# Shaping a nanobody against a helical patch of MntR

MntR is a bacterial transcriptional regulator that responds to manganese. The site in question is mostly helical, with leucines, valines, a tyrosine and a loop methionine alongside several charged side chains.

Target sequence: MISESSENYLKAIFKLQRDQEWVATGEVARRVGVAPPSATRMIQRLGERGWVEHGAYRGVRLTDEGRRRALKVVRSHRILETYLAEVLGMPWDRVHSEVERLEHVVSEDLVNRLEEALGFPIEDPHGSPIPDRDGHLPEEDNAQPLSSSEVGRTYLVRRISDAPAGALQYLGSHGIVPGVTLVLEKREPFEGPLLLKVGGDSSSREGVPLGRELARRILVEPQGGASDHEEESPSS

Starting nanobody: EVQLVESGGGLVQPGRSLTLSCAASGFDISDYFLGWYRQAPGKQRELVAAIIPDFLLYADSVKGRFTISRDNAKNSIYLQMNSLRPEDTALYYCAAIELYSTVPYWGQGTQVTVSS

Predicted structure:
């Protein structure tokens, strides 16, 4: 039997590993919201179960079995978020906190039936990919952090990852959601904000300000540029 | 014929309570996801509370003040609204979604107005 606490740790390690192979135990503690000694004890228990691997001086990572367990929780989370948002109309900035409470108590059968009712969605309301029933995650696209974007270039918002509820409210109120285009108009110096033009709307005289930390959580794909090259003649 | 009929709305002072009722006919509510929604003038309809097989949901703005319930014998759904505030003023709708479906049935709504 897997505990709710164990599931939260596995999910946290899974998410942190998207940016790094080995994750510091202090990062896991911070992500889960516990004191470092508590995280160390739980990570040791997860290691004893064969779900995490601890490397001296490197931190922790999921084993194959730990990854399979983490993906089940991620799947339940993302399917529940999608149903609550799209069917029940819960605001996207609120679905995460409700689902964090619920994901550990819902049956796999309920999750599978909600998936079927939704038509087997591949992305949640924040644009995050939904693992299938076998734990396969769709291949990641070429999306990059908005913080790495070029001034003057148009970007398509693909997803928003790990943003707090207040940040999602801010983004939503300015129309910054998956599927919308943005233009980075200005990058203020000295770690100042990015200024964005949303959806080609020129009615706003001020760009939408966005802090650098939040910009790292917004994943975008560049648009245009390459499309103005002449198409080469096909070879026969 | 599937019908949902809301009642119990009205004009009420801040801090007071109301109970909304929704009578269902033409189907058995025990087999449905059940919810209350509200729409204030100029705003989009928002979820207030829902009953789902494994749990209850509440909008953050109403947690601790509102309680959703059902009475399967009367085929009815209720919303107990305590400590009402002016921002709770809205047209309140009852909704039912067949289990494991995405298509809701809606009532016509009952107006709740909270003012001094």

All structures and binding effects here are computed predictions, not experimental measurements. Numbering runs sequentially along each chain, without an antibody scheme. Each step modifies the parent, meaning the best design so far. Changed residues belong to the nanobody, and the residues they touch belong to MntR.

## Step 1: Tryptophan in place of Leu57

Leu57, in CDR2, rests against Leu84, Met90 and Glu98. Tryptophan is predicted to weaken binding. It reaches Pro91 and Arg94 and hydrogen bonds to Glu98, but leaves Leu84, so the ring may be too bulky to settle where leucine does.

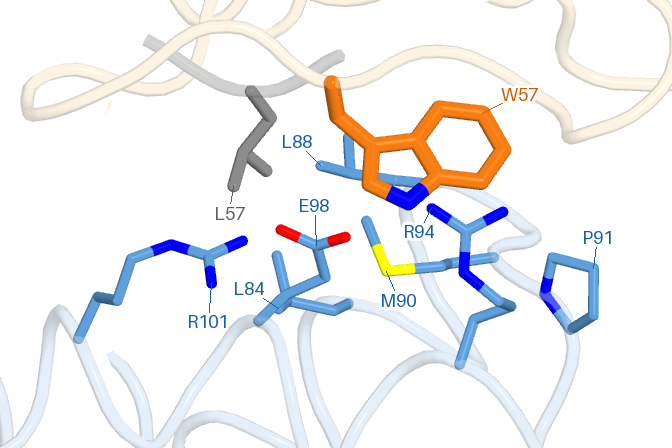
Tryptophan (new, orange) in place of Leu57 (old, gray), with target residues including Leu84, Met90 and Glu98 in blue. The close-ups each come from a single predicted structure, whose polar contacts are dashed; the discussion ignores those that don't recur across predictions.

## Step 2: Valine in place of Ile97

Ile97 in CDR3 touches Val87. With valine, the design ranks worse. The contact survives, but a side chain one carbon smaller probably fills this hydrophobic spot less well.

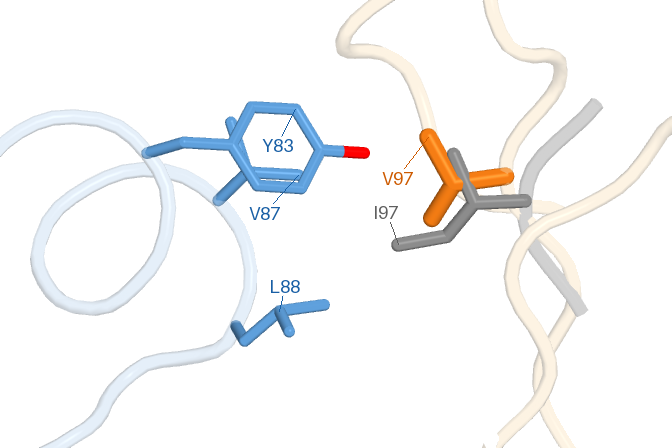
Valine in place of Ile97, near target Tyr83, Val87 and Leu88.

## Step 3: Aspartate in place of Leu57, valine in place of Ser101

Leu57 contacts Leu84, Met90 and Glu98, while CDR3's Ser101 makes a backbone hydrogen bond to Tyr83. The pair is predicted to destabilize the complex severely, and no reliable pose emerges. A charge against hydrophobic residues is a plausible cause, though the two changes cannot be separated.

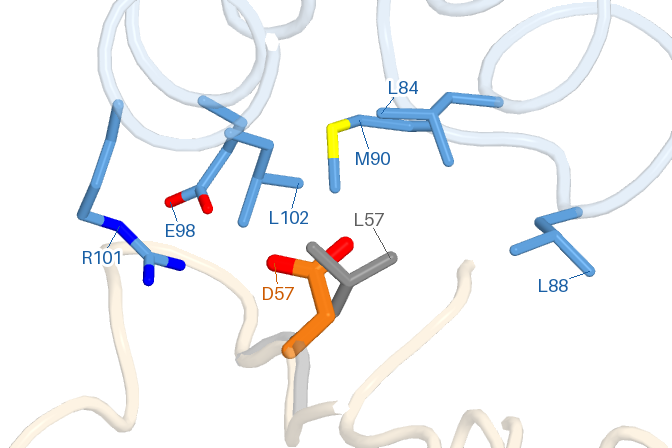
Aspartate in place of Leu57, laid onto the parent's pose near target Leu84, Met90 and Glu98.

## Step 4: Tyrosine in place of Thr102

Thr102 in CDR3 sits among Val87, Ala117 and Leu118. Tyrosine ranks far worse. The nanobody cannot be placed with confidence, perhaps because this niche is too small for a ring.

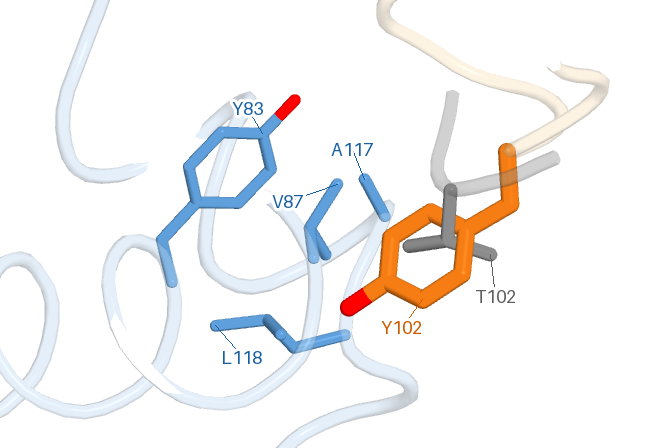
Tyrosine in place of Thr102, near target Val87, Ala117 and Leu118.

## Step 5: Valine in place of Phe55

CDR2's Phe55 lies on Leu102 and Val106. Valine is expected to hurt. It reaches only Leu102, which suggests it is too short to cover this surface.

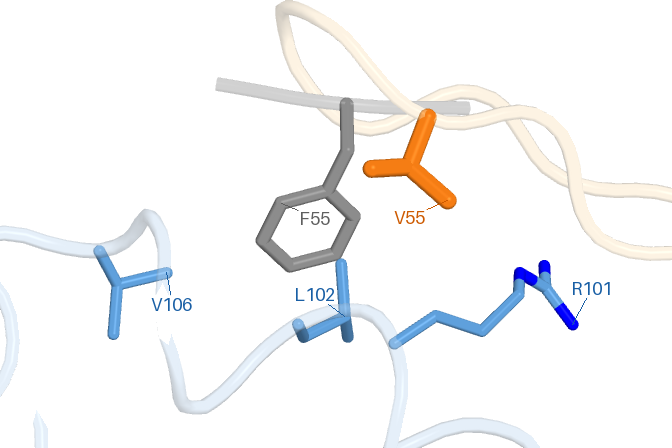
Valine in place of Phe55, near target Arg101, Leu102 and Val106.

## Step 6: Tyrosine in place of Phe55

The same ring on Leu102 and Val106 now gains a hydroxyl. This is predicted to strengthen binding, and the variant becomes the parent. Tyr55 hydrogen bonds to Glu98 and Arg101 and touches Leu102 and Val105. It likely suits this boundary by offering a ring to the hydrophobic residues and a polar tip to the charged ones.

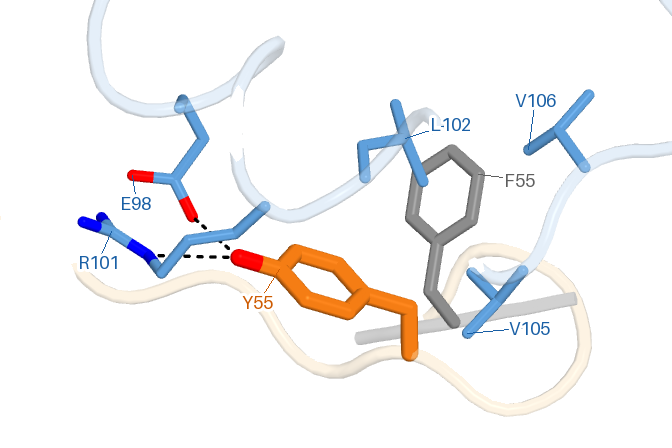
Tyrosine in place of Phe55, near target Glu98, Arg101, Leu102 and Val105.

## Step 7: Glutamate in place of Tyr55

Tyr55 engages Glu98, Arg101, Leu102 and Val105. Glutamate is predicted to weaken binding greatly, leaving no dependable pose. Losing the ring and bringing a negative charge near Glu98 probably outweigh any attraction to Arg101.

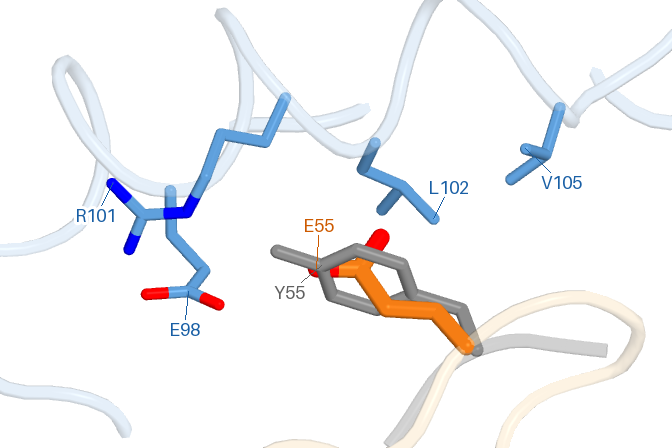
Glutamate in place of Tyr55, laid onto the parent's pose near target Glu98 and Arg101.

## Step 8: Lysine in place of Phe33

Phe33, in CDR1, leans on Tyr83 and Leu114. The lysine variant ranks far worse. Its placement is uncertain, but burying a charge on this nonpolar surface would likely be costly.

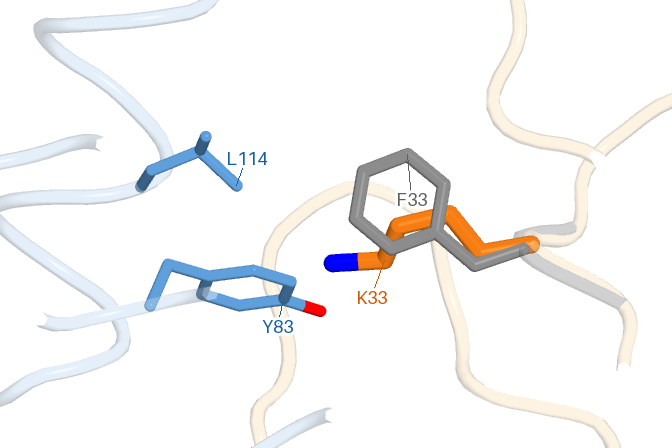
Lysine in place of Phe33, laid onto the parent's pose near target Tyr83 and Leu114.

## Step 9: Valine in place of Phe33

Here the ring touching Tyr83 and Leu114 gives way to a small branched side chain. The change is predicted to stabilize the complex and is carried forward. Val33 touches only Tyr83. Elsewhere, the nanobody's Tyr55 loses its hydrogen bond to Glu98, and its Lys63 no longer sits near the target's Arg101. Less charge repulsion may contribute, but the contacts do not clearly explain the gain.

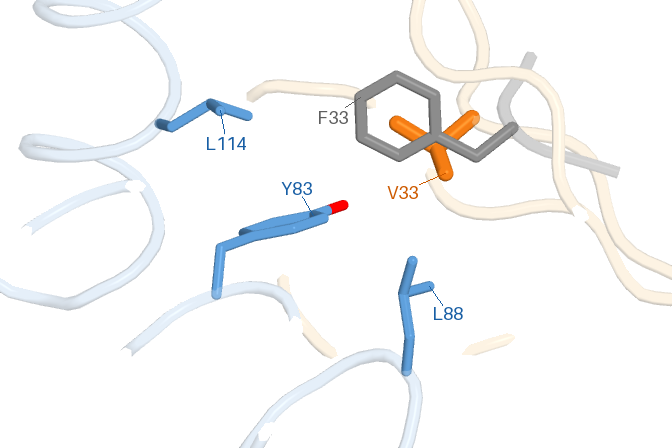
Valine in place of Phe33, near target Tyr83, Leu88 and Leu114.

## Step 10: Phenylalanine in place of Leu57

In this parent, Leu57 meets Glu98 and Leu102. Phenylalanine ranks worse. It contacts Met90, Arg94 and Glu98, and its neighbors shift: the nanobody's Tyr55 regains its bond to Glu98 but leaves Val105, and its Lys63 loses a salt bridge to Glu98. Again, a ring seems to fit less comfortably than leucine.

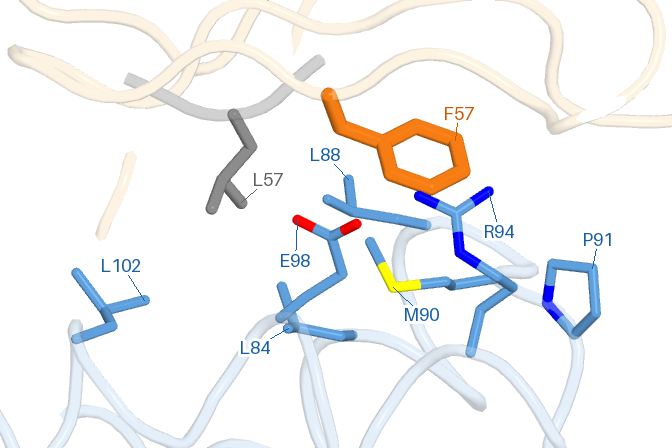
Phenylalanine in place of Leu57, near target Met90, Arg94 and Glu98.

## Step 11: Isoleucine in place of both Ser101 and Thr102

Ser101 now only grazes Ala117, while Thr102 rests on Val87 and Ala117. Together the changes are expected to hurt. Ile101 finds no lasting partner, Ile102 keeps threonine's contacts, and the nanobody's Tyr100 gains a hydrogen bond to Arg113. Exposed hydrophobic surface, or the return of its Lys63 toward Arg101, could account for the loss.

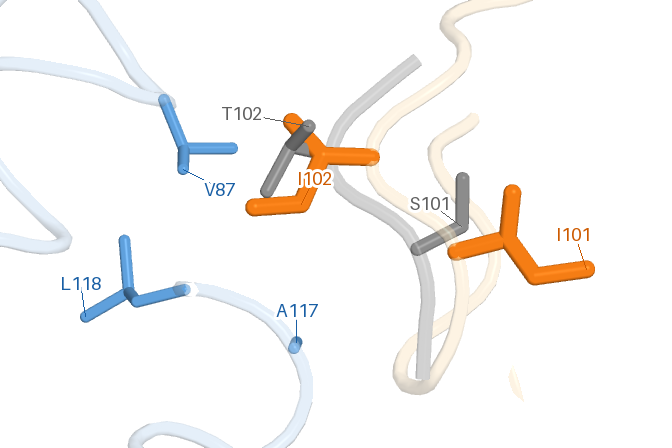
Isoleucines in place of Ser101 and Thr102, near target Val87, Ala117 and Leu118.

## Step 12: Leucine in place of Pro53

Pro53 in CDR2 just brushes Leu110. Leucine ranks about the same, so the parent stays. It makes fuller contact with Leu110, apparently without net benefit.

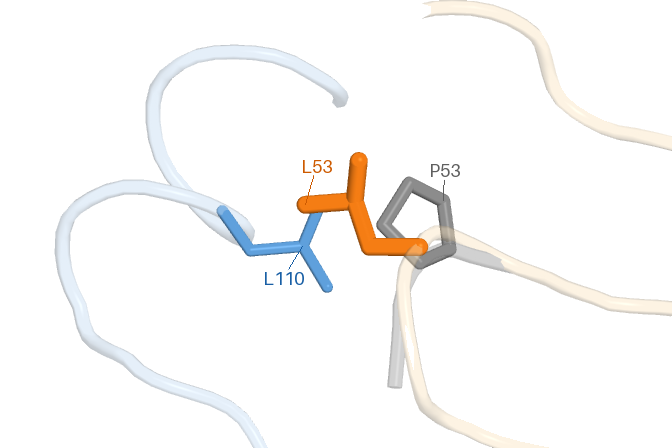
Leucine in place of Pro53, beside target Leu110.

## Step 13: Isoleucine in place of Leu99, glycine in place of Tyr100

In CDR3, Leu99 touches Leu110 and Tyr100 touches Arg113. The pair is expected to help, and both changes enter the parent. Ile99 spans Leu110 and Arg113, Gly100 skims Ala117, and the nanobody's Tyr55 recovers its hydrogen bond to Glu98. Glycine may let the loop seat isoleucine better, but neither change can be credited alone.

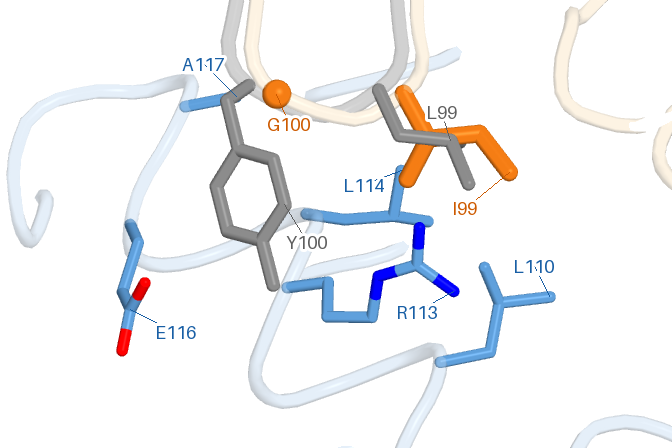
Isoleucine in place of Leu99 and glycine in place of Tyr100, near target Leu110, Arg113 and Ala117.

## Step 14: Leucine in place of Ile97, valine in place of Gly100

Ile97 presses on Val87, and Gly100 hardly reaches Ala117. This combination is predicted to weaken binding. Leu97 makes only glancing contact with Tyr83 and Val87, and Val100 adds no partner. The nanobody's Val33 also loses Tyr83 and its Tyr55 loses Glu98, suggesting a generally looser fit.

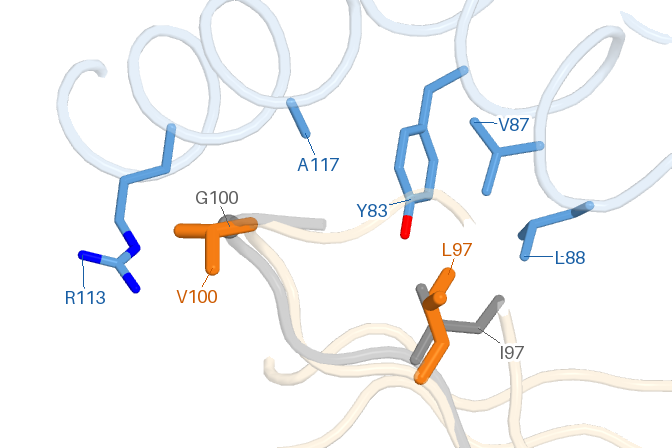
Leucine in place of Ile97 and valine in place of Gly100, near target Tyr83, Val87 and Ala117.

## Step 15: Tryptophan in place of Leu57, on the current parent

Leu57 now lies against Met90 and Glu98. Tryptophan ranks far worse. It keeps both partners and adds Pro91 and a hydrogen bond to Glu98, so the contacts alone do not explain the drop. Crowding remains a reasonable guess.

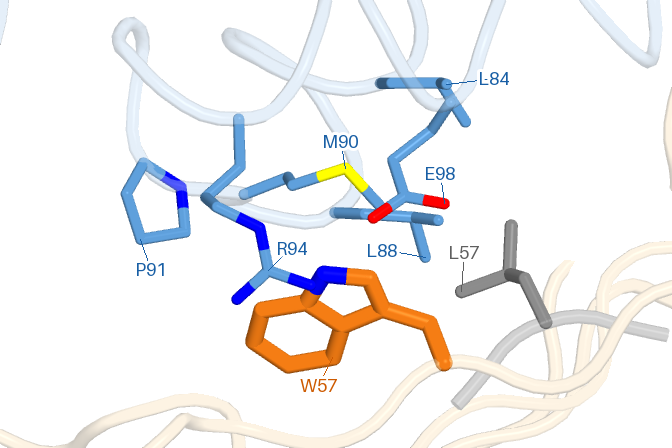
Tryptophan in place of Leu57, near target Met90, Pro91 and Glu98.

## Step 16: Tryptophan in place of Tyr55, tyrosine in place of Thr102

Tyr55 hydrogen bonds to Glu98 and touches Arg101, Leu102 and Val105, while Thr102 meets Val87, Ala117 and Leu118. The changes are predicted to destabilize the complex sharply. Trp55 gives up the hydrogen bond and lies on Leu80, Leu102, Val106 and Leu110, and Tyr102 trades Ala117 for Glu86. Step 4 makes Tyr102 a likely contributor, leaving tryptophan's share unknown.

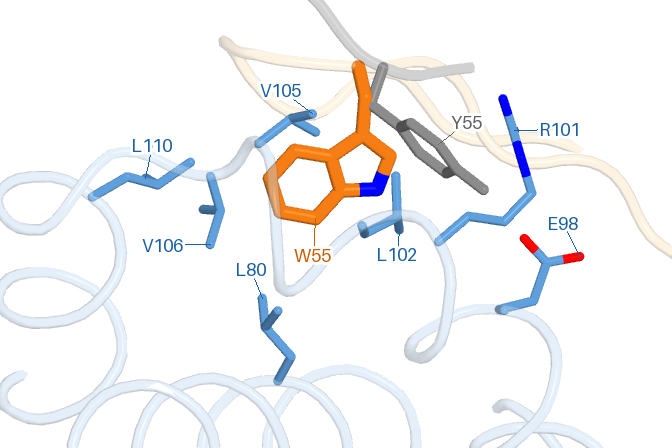
Tryptophan in place of Tyr55, near target Leu80, Glu98, Leu102 and Val106.

## Step 17: Methionine in place of both Ile99 and Ser101

Ile99 covers Leu110 and Arg113, and Ser101 lightly touches Ala117. The variant ranks worse. Met99 keeps only Arg113, and Met101 stays peripheral. The nanobody's Asp31 gains a salt bridge to Arg113, but its Tyr55 loses Arg101 and its Thr102 loses Leu118. The lost packing probably outweighs the new charge pair.

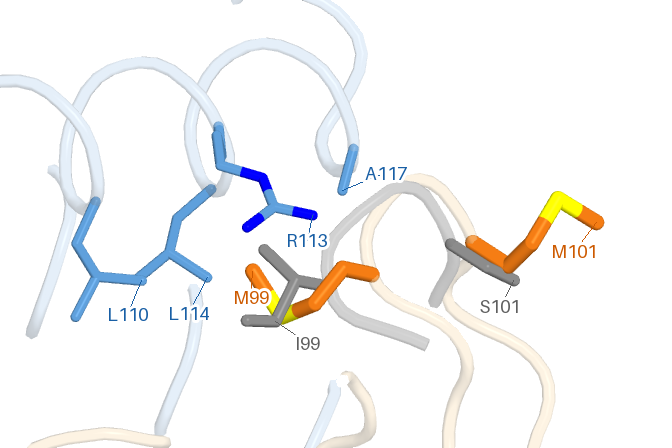
Methionines in place of Ile99 and Ser101, near target Leu110, Arg113 and Ala117.

## The resulting design and what the predictions favor

The best design comes from step 13 and carries Val33, Tyr55, Ile99 and Gly100. It ranks far better than the start, and its interface is predicted with confidence.

Final nanobody: EVQLVESGGGLVQPGRSLTLSCAASGFDISDYVLGWYRQAPGKQRELVAAIIPDYLLYADSVKGRFTISRDNAKNSIYLQMNSLRPEDTALYYCAAIEIGSTVPYWGQGTQVTVSS

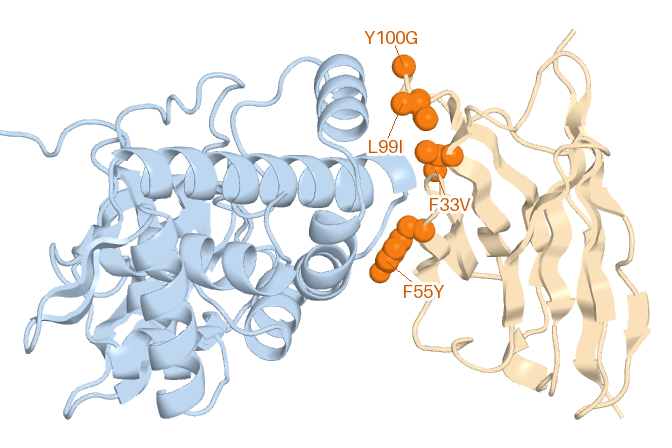
The final complex, with MntR pale blue, the nanobody pale orange and side chains that differ from the start as orange spheres.

The predictions favor compact, uncharged side chains over MntR's hydrophobic surface: the nanobody's Val33 on Tyr83, Leu57 by Met90, Ile97 on Val87, and Thr102 among Val87, Ala117 and Leu118. Ile99 on Leu110 and Arg113 is favored together with Gly100. At position 55 they prefer tyrosine, which covers Leu102 and Val105 while hydrogen bonding to Glu98.

The nanobody's Tyr37 and Ile52 also contact Leu88, with Tyr37 hydrogen bonding to its backbone, and its Asp60 forms a salt bridge with Arg94. No step tests these positions.

The predictions argue against charges like lysine at 33 or glutamate at 55, aromatic rings at 57 or 102, and trimming 55 or 97 to valine. Fit appears to matter more here than simply touching more of the target.